The target was a YdeI/OmpD-associated family protein from Sphingomonadales.

Target sequence: MTANAADPDFRHDTPDLFTAAFDGDPALKARWDALTDLSRNEYICWVTSANQQATVDKRFARLAEEVLEGKRRPCCWPGCPHRRETARNFIAP

Starting nanobody (each chain numbered sequentially): EVQLVESGGGVVQPGGSLRLSCVASRIIFSLGIMAWYRQTPGNQRDWLATIFSNGRPFYADSVKGRFTVSRDNAKNTVYLQMNSLRPEDTALYYCRDLSRSYWGQGTLVTVSS

Predicted complex (target, then binder):
């Protein structure tokens, strides 16, 4: 499988925004660190998939809320496309 | 280049209050996720508070209950309301845009009789 194709083992690097926010907030960091590597990747992919910084910021704020609530995946996110083919409405076969 | 400008520092007696402001130097540049830090000579900057784009605040234990962070997105400004100030709050106070990794130059707060 090439770097451009879906890779079940693909993981995003943790963005500086995440590191800075979590290093300053022990409760949020503890909940983030308790997630699995896969769960963290789903959140990173969701937040960083936005094209505009304002949307990145909104998603990160929602991430912080969800993680503190005990959630392990972004709500309504279909999954990291770098790891797997996302669900499609019936384009092929 | 965009710069953050802190203001509102000064000299205040113990028990007093100050309100710090942090504004982006270019009005068309929206503030992202914002944080306040402080630094005393010879030490690393200490995190104090973060305010997310939705207005949700988080605080370090050392200032919880005494400091309040808020934002006014229409004015592109973040505030730090500091109450019940103590001599150990004497420091250079910085704001930081975490979303874009920008720092301000700092505003000095001195708490003394």
């Amino acid at each position: 499988m090439t770097a451009n194709a879906a890779d079940p083992d693909f993981r995003h690097d943790t963005p500086d925004l995440f590191t800075a926010a979590f290093d300053g907030d022990p409760a949020l960091k503890a909940r983030w660190d308790a997630l699995t590597d896969l769960s963290r990747n789903e959140y990173i992919c969701w937040v960083t998939s936005a094209n505009q910084q304002a949307t990145v910021d909104k998603r990160f704020a929602r991430l912080a809320e969800e993680v503190l609530e005990g959630k392990r995946r972004p709500c309504c996110w279909p999954g990291c496309p770098h790891r797997r083919e996302t669900a499609r409405n019936f384009i092929a076969p | 280049e965009v710069q953050l400008v802190e203001s509102g520092g000064g000299v205040v007696q113990p028990g007093g209050s100050l309100r710090l402001s942090c504004v982006a130097s270019r009005i068309i540049f929206s503030l992202g996720i914002m944080a306040w830090y402080r630094q005393t000579p010879g030490n690393q900057r200490d995190w104090l508070a973060t305010i997310f784009s939705n207005g949700r605040p988080f605080y370090a234990d050392s200032v919880k209950g005494r400091f309040t962070v808020s934002r006014d997105n229409a004015k592109n400004t973040v505030y730090l309301q500091m109450n019940s100030l103590r001599p150990e709050d004497t420091a250079l106070y910085y704001c930081r845009d975490l979303s874009r990794s920008y720092w301000g130059q700092g505003t000095l707060v001195t708490v003394s009789s």

All structures and outcomes were computed, and none was confirmed by experiment.

The first step changed the binder's glycine 32 to asparagine in CDR1 and arginine 56 to asparagine in CDR2. The starting design had no reliable placement on the target, so neither original residue had assignable contacts. The pair was predicted to make the nanobody a looser binder. Its placement stayed uncertain, leaving the loss unexplained.

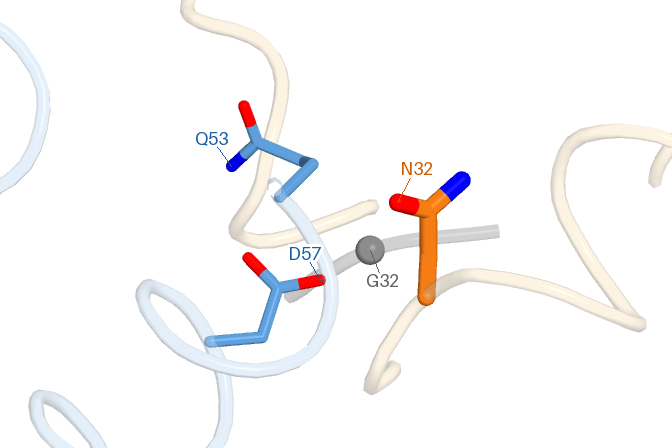
Glycine 32 to asparagine is shown near target Gln53 and Asp57, with the old residue gray, the new one orange and target residues blue. Each close-up shows one of several predicted models, with close polar atoms joined by dashes; a bond that most other predictions lack is treated as absent in the text.

Step 2 returned to the starting design and changed glycine 32 to histidine, arginine 56 to tryptophan and, in CDR3, serine 99 to lysine. Carrying these, the nanobody was expected to bind more weakly than the incumbent, the best design so far. No dependable binding mode emerged.

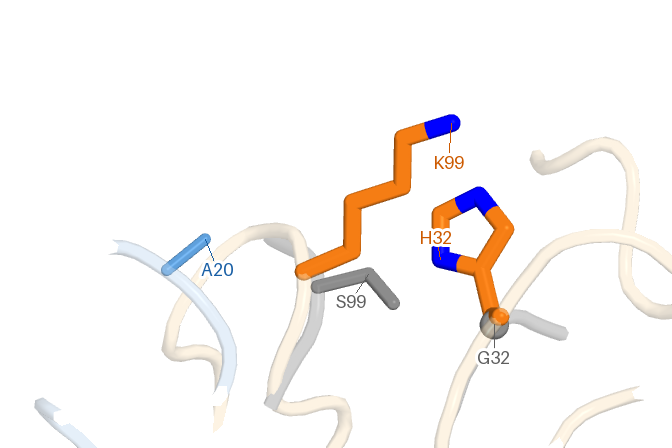
Serine 99 to lysine and glycine 32 to histidine are shown with target Ala20, the old binder overlaid on the new pose.

Step 3 combined glycine 32 to asparagine with serine 53 to valine in CDR2. With both, the nanobody ranked below the incumbent in predicted binding. Again there were no trustworthy contacts to interpret.

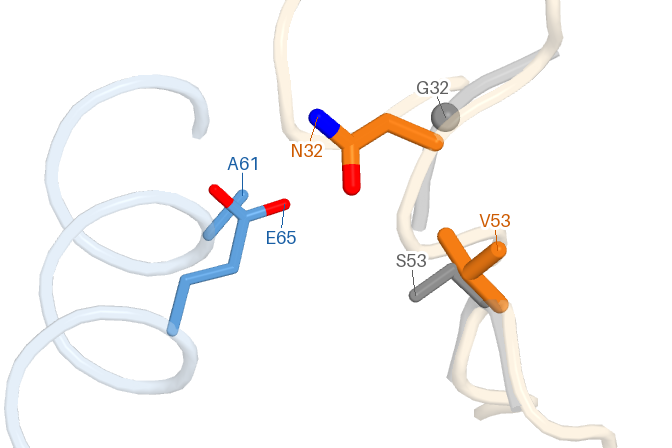
Serine 53 to valine and glycine 32 to asparagine are overlaid in the new pose near target Ala61 and Glu65.

Step 4 paired glycine 32 to asparagine with arginine 100 to asparagine in CDR3. The pair was flagged for a predicted affinity loss. The complex remained too uncertain to suggest a cause.

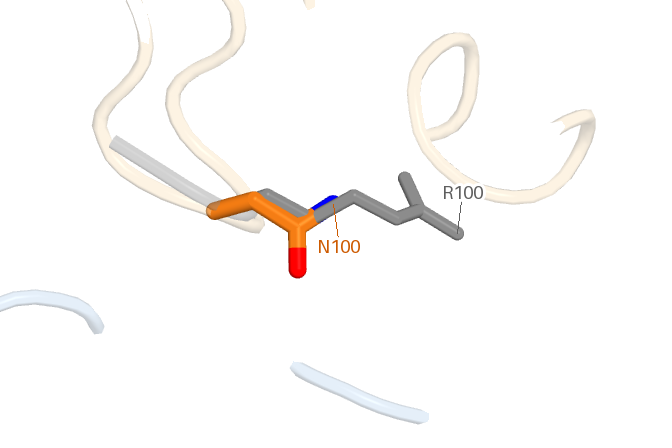
Arginine 100 to asparagine is overlaid in the new pose, with no target residue close enough to draw.

Step 5 changed phenylalanine 52 to isoleucine and asparagine 54 to aspartate, both in CDR2. These substitutions made for a looser predicted binder than the incumbent. The variant found no clear site, and the starting design was kept.

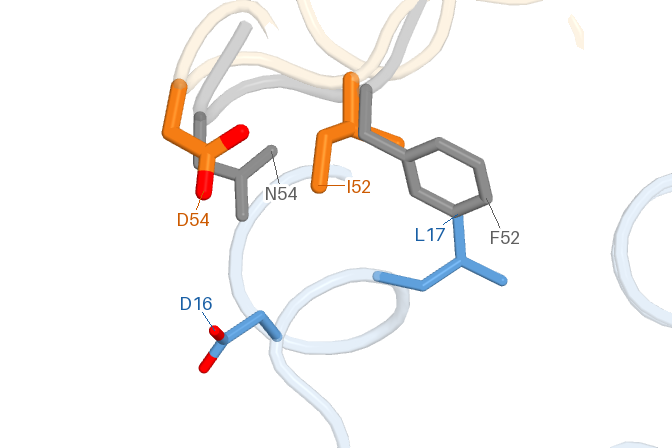
Phenylalanine 52 to isoleucine and asparagine 54 to aspartate are overlaid in the new pose near target Asp16 and Leu17.

Step 6 changed glycine 32 to asparagine, serine 53 to valine and, in CDR2, phenylalanine 58 to arginine. Carrying all three, the nanobody was predicted to bind far more strongly, and it became the incumbent. A defined pose appeared, in which Arg58 formed a salt bridge with target Asp25 and lay against target Leu68. Val53 rested on target Asp57 and Lys58, while Asn32 only grazed that aspartate.

This variant differed from that of step 3 only by Arg58, which isolated the arginine as decisive in this background. It probably anchored the binder by offering a positive tip to the loop aspartate and an aliphatic stem to the helix leucine, whereas phenylalanine could supply only nonpolar contact.

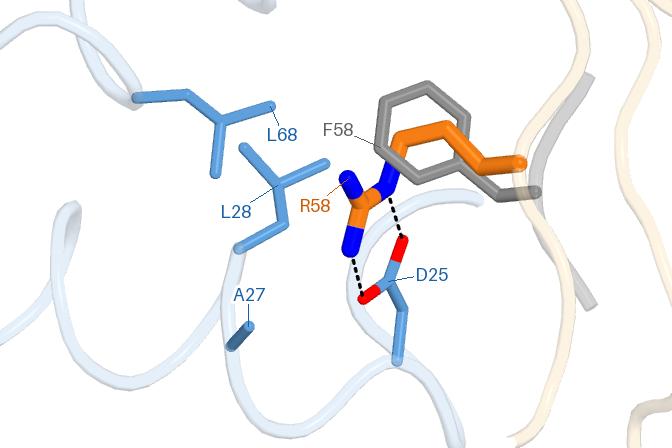
Phenylalanine 58 to arginine is shown among target Asp25, Ala27, Leu28 and Leu68.

Step 7 changed valine 53 to tyrosine, arginine 58 to glutamine and serine 101 to threonine in the new incumbent. Val53 had touched target Asp57 and Lys58, Arg58 had engaged target Asp25 and Leu68, and Ser101 in CDR3 had no stable partner. The variant ranked far below the incumbent in modelled binding. Its pose became unreliable, plausibly because neutral glutamine could not keep the salt bridge, although the bulky tyrosine may also have interfered.

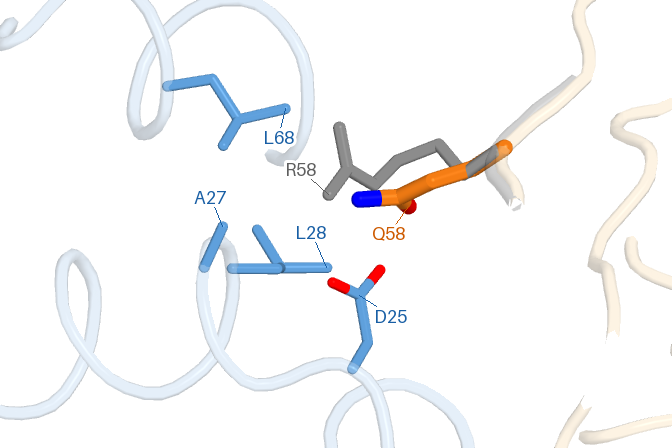
Arginine 58 to glutamine is overlaid on the earlier pose near target Asp25 and Leu68.

Step 8 changed arginine 56 to lysine, arginine 58 to tyrosine and serine 99 to isoleucine. The arginines had formed salt bridges with target Glu65 and Asp25, respectively, and Ser99 had hydrogen-bonded to target Asp57. The set was flagged for a large predicted loss of affinity. No clear pose survived, perhaps because two of the three acidic target residues lost suitable partners.

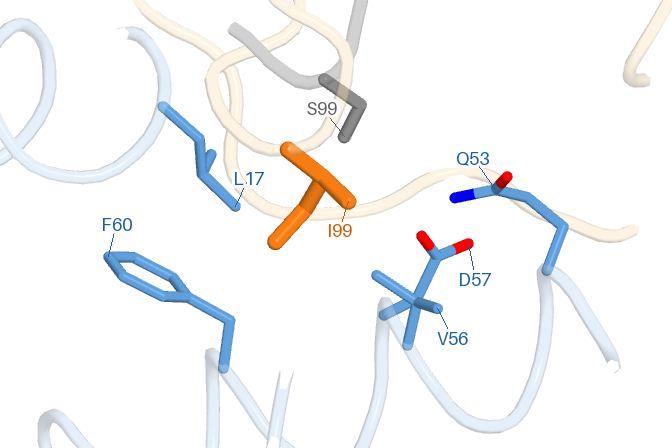
Serine 99 to isoleucine is shown near target Leu17, Gln53, Asp57 and Phe60.

Step 9 changed phenylalanine 52 to methionine and asparagine 54 to methionine. Phe52 had covered Phe60, Ala61 and Ala64 on a target helix, and Asn54 had hydrogen-bonded to target Glu65. The pair was computed to make the nanobody a much looser binder. Its placement was uncertain even with Arg58 intact, suggesting that the arginine needed support from the aromatic ring, the hydrogen bond or both.

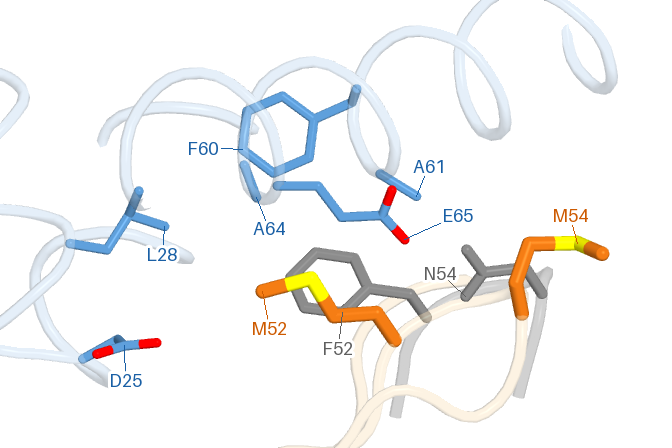
Phenylalanine 52 to methionine and asparagine 54 to methionine are shown with target Phe60, Ala61, Ala64 and Glu65.

Step 10 changed phenylalanine 29 to serine in CDR1 and serine 101 to asparagine. Neither original residue had touched the target consistently. Carrying the pair, the nanobody was a stronger predicted binder and replaced the incumbent. The new residues also lacked stable partners, so contacts did not explain the gain; an indirect effect on loop shape was possible.

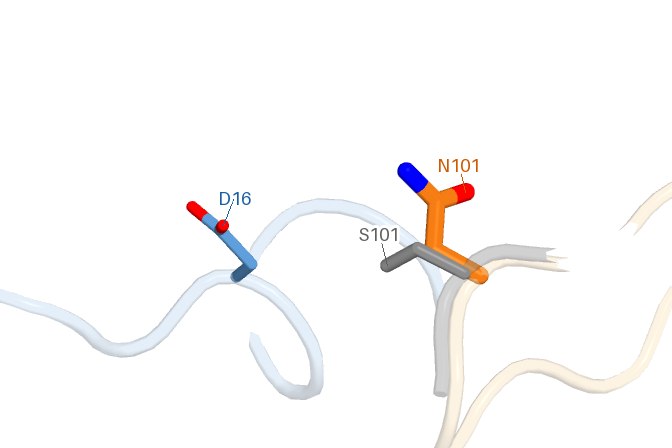
Serine 101 to asparagine is shown with target Asp16.

Step 11 changed phenylalanine 52 to arginine, asparagine 54 to alanine and arginine 58 to lysine. The originals had met the target's Phe60 patch, Glu65 and Asp25, respectively. With these substitutions, predicted binding ranked far below the incumbent's. The binder shifted, with Lys58 pairing with target Glu69 and Ala54 left without a partner. Arg52 formed a salt bridge with target Glu65 but sat against the like-charged target Arg62. The new salt bridges apparently could not replace the original fit.

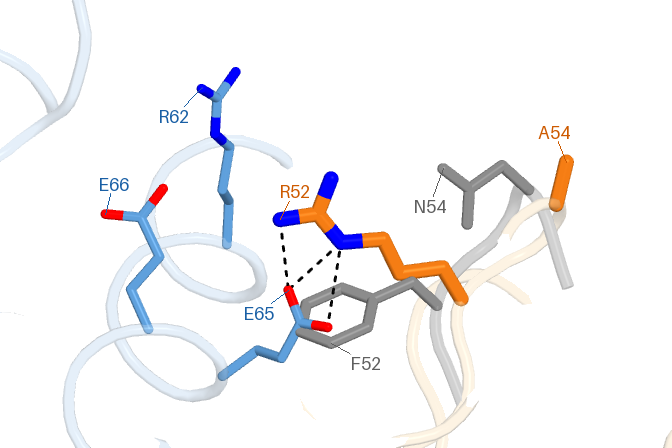
Phenylalanine 52 to arginine and asparagine 54 to alanine are overlaid in the new pose near target Arg62, Glu65 and Glu66.

Step 12 changed arginine 56 to glutamine and serine 99 to arginine. Arg56 had formed a salt bridge with target Glu65, and Ser99 a hydrogen bond with target Asp57. The pair was flagged as about neutral for predicted affinity, and the incumbent stayed. Gln56 still lay against target Glu65 and hydrogen-bonded to the backbone of target Ala61. Arg99 touched target Gln53 and formed a salt bridge with target Asp57, which gained a hydrogen bond from binder Asn32 but lost contact with binder Ile33. One salt bridge may have offset the loss of another.

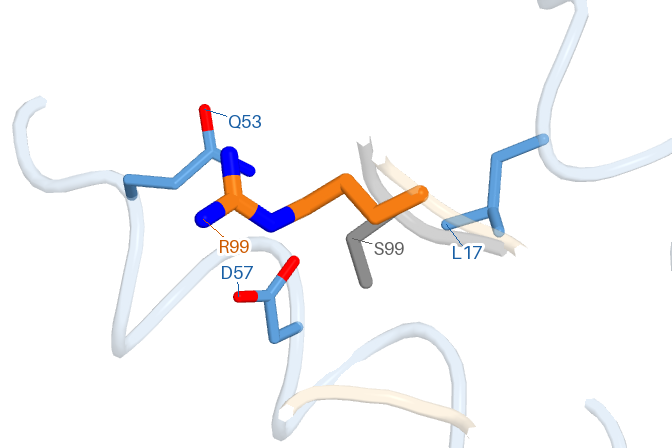
Serine 99 to arginine is shown with target Leu17, Gln53 and Asp57.

Step 13 changed isoleucine 33 to arginine, phenylalanine 52 to tyrosine and arginine 56 to lysine. Ile33 in CDR1 had nestled against target Leu17, Asp57 and Phe60, Phe52 had also met target Phe60, and Arg56 had paired with target Glu65. The substitutions made the modelled binding much looser. The pose was no longer credible, possibly because a charge had entered a largely nonpolar contact.

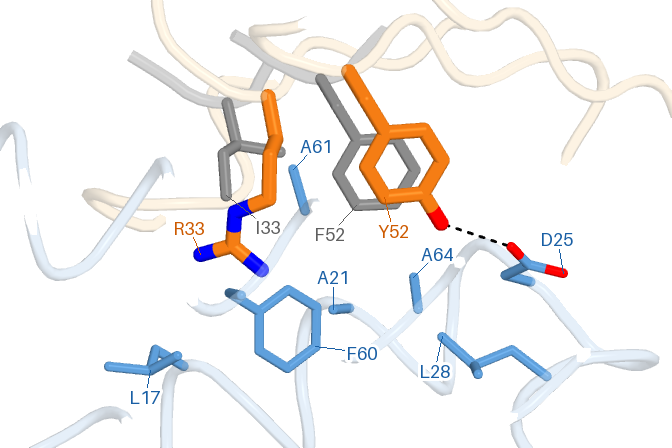
Phenylalanine 52 to tyrosine and isoleucine 33 to arginine are shown near target Leu17, Phe60, Ala61 and Ala64.

Step 14 changed arginine 58 to isoleucine, arginine 96 to aspartate and serine 99 to glutamate. Arg58 and Ser99 had bonded to target Asp25 and Asp57, while Arg96 in CDR3 had just brushed target Ala20. Carrying these substitutions, the nanobody was expected to bind far more weakly. It had no settled placement, consistent with a more negative binder being poorly matched to an acidic site.

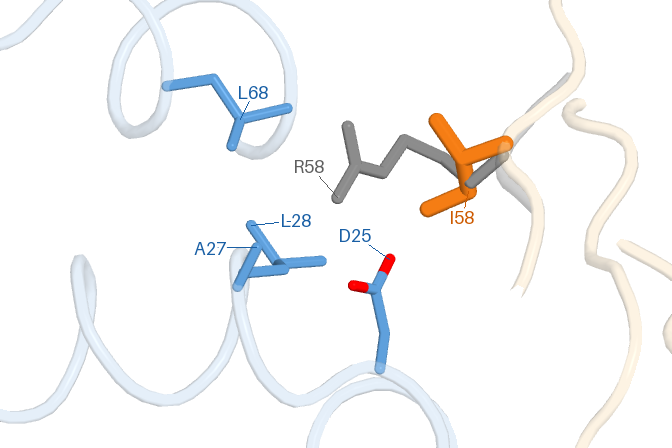
Arginine 58 to isoleucine is overlaid on the earlier pose near target Asp25 and Leu68.

Step 15 changed phenylalanine 52 to tyrosine, arginine 58 to lysine and serine 99 to asparagine. Their respective target partners had included Phe60, Asp25 and Asp57. The variant ranked far below the incumbent in computed binding. Although each substitution was conservative, no reliable pose remained, which suggested that shape and hydrogen-bond geometry mattered beyond chemical class.

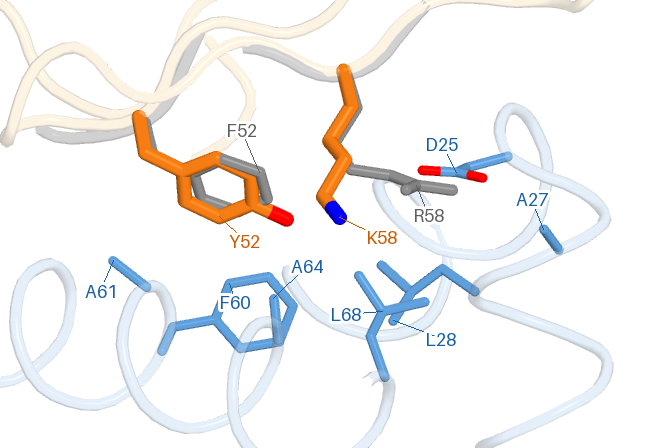
Phenylalanine 52 to tyrosine and arginine 58 to lysine are overlaid on the earlier pose near target Asp25, Phe60, Ala64 and Leu68.

Step 16 changed phenylalanine 52 to valine and arginine 56 to histidine. Phe52 had spanned target Phe60, Ala61 and Ala64, and Arg56 had paired with target Glu65. The prediction flagged a large affinity loss. Val52 reached only target Ala61, and His56 scarcely met target Glu65. Binder Asn32 gained packing and a hydrogen bond at target Asp57, while binder Val53 lost its contact there. Both replacements were probably too short to do their predecessors' work.

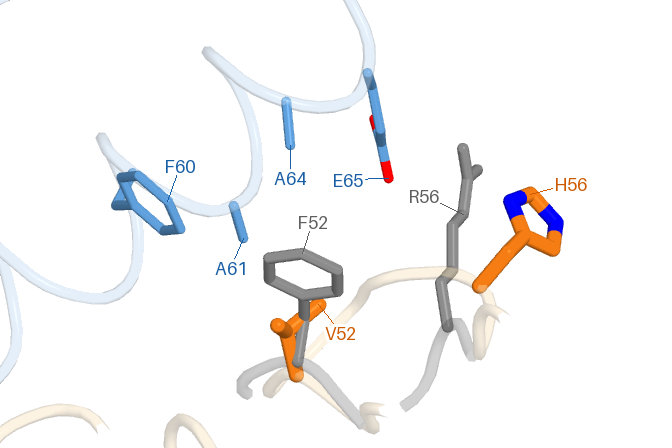
Phenylalanine 52 to valine and arginine 56 to histidine are shown with target Phe60, Ala61, Ala64 and Glu65.

Step 17 changed arginine 58 to isoleucine and serine 99 to aspartate, replacing partners of target Asp25 and Asp57. The pair was predicted to make the nanobody a far looser binder. The complex became ill-defined, perhaps because isoleucine could form no salt bridge and Asp99 would face a like charge.

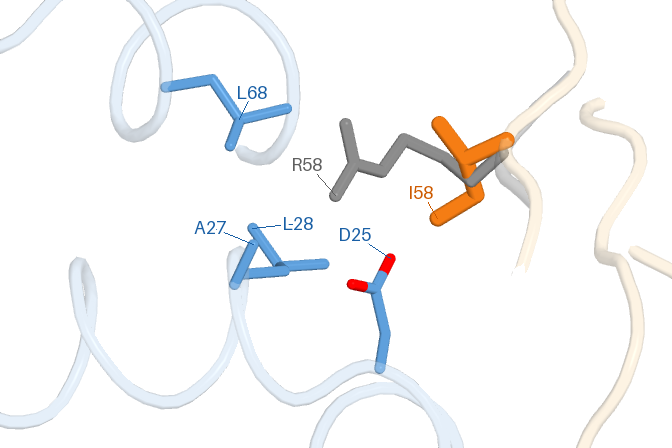
Arginine 58 to isoleucine is overlaid on the earlier pose among target Asp25, Ala27, Leu28 and Leu68.

Step 18 changed isoleucine 33 to leucine and arginine 56 to serine. Ile33 had contacted target Leu17, Asp57 and Phe60, and Arg56 had paired with target Glu65. Carrying both substitutions, the nanobody was a weaker predicted binder than the incumbent. Leu33 kept the two hydrophobic partners and binder Leu98 gained contact with target Ala20, but Ser56 hardly reached target Glu65. The missing salt bridge, with no replacement of the kind seen in step 12, was a plausible cause.

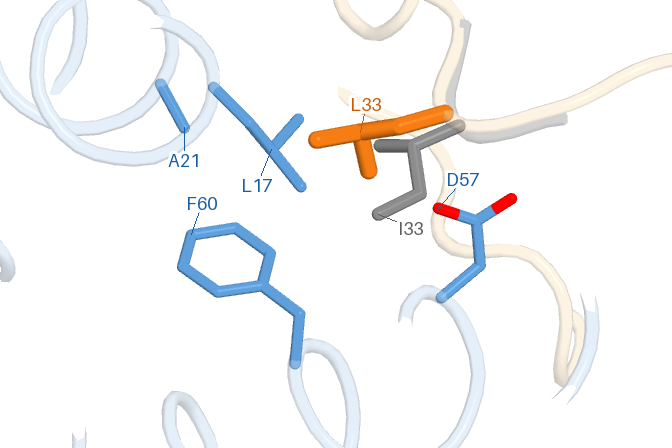
Isoleucine 33 to leucine is shown with target Leu17, Ala21, Asp57 and Phe60.

Step 19 changed arginine 56 to leucine and arginine 58 to phenylalanine, replacing partners of target Glu65 and Asp25. With these, the nanobody ranked far below the incumbent in predicted binding. It adopted another pose, with Phe58 on target Leu17, Asp57 and Phe60 and Leu56 skimming target Leu17. Without either salt bridge, CDR2 seemingly drifted toward nonpolar surface.

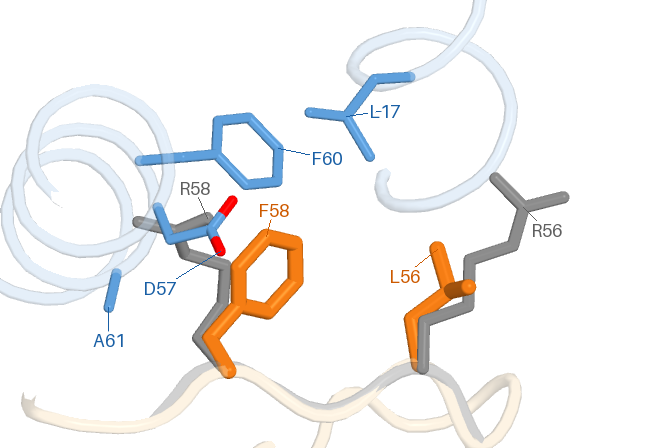
Arginine 58 to phenylalanine and arginine 56 to leucine are overlaid in the new pose near target Leu17, Asp57 and Phe60.

The best design was that of step 10, carrying Ser29, Asn32, Val53, Arg58 and Asn101. It ranked far above the start in predicted binding, and its interface was modelled with moderate confidence.

Final sequence: EVQLVESGGGVVQPGGSLRLSCVASRIISSLNIMAWYRQTPGNQRDWLATIFVNGRPRYADSVKGRFTVSRDNAKNTVYLQMNSLRPEDTALYYCRDLSRNYWGQGTLVTVSS

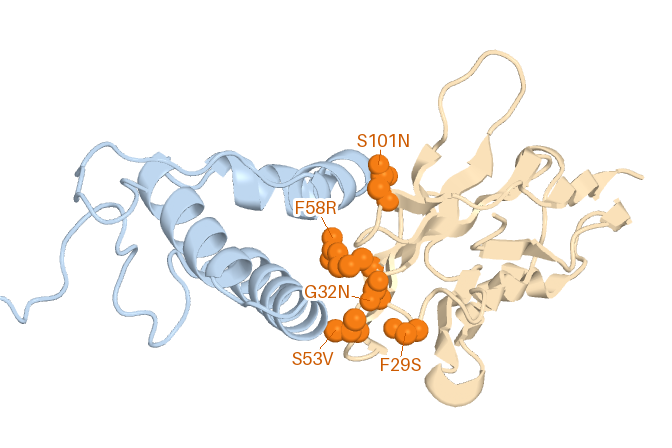
The final complex is shown with the target pale blue, the binder pale orange and side chains differing from the start as orange spheres.

Overall, the predictions favored a binder that covered the target's nonpolar helical patch and satisfied the acidic residues around it. The clearest preference was arginine at binder position 58, against target Asp25 and Leu68. Phenylalanine was favored at 52, over target Phe60, Ala61 and Ala64, with an aliphatic residue at 33 on target Leu17 and Phe60. Binder Asn54 and Arg56 served target Glu65, and a hydrogen-bond donor at 99, serine or possibly arginine, served target Asp57. Further packing came from binder Val53, from Leu98 on target Ala21, and from framework Trp47 on target Gly24, Asp25 and Pro26.

Because substitutions came in groups, most individual preferences remained inferences. Within that limit, the predictions argued against replacing binder Arg58 or Phe52, even with lysine or tyrosine, and against a positive charge at 33, an acid at 99 or an uncompensated loss of the salt bridge at 56.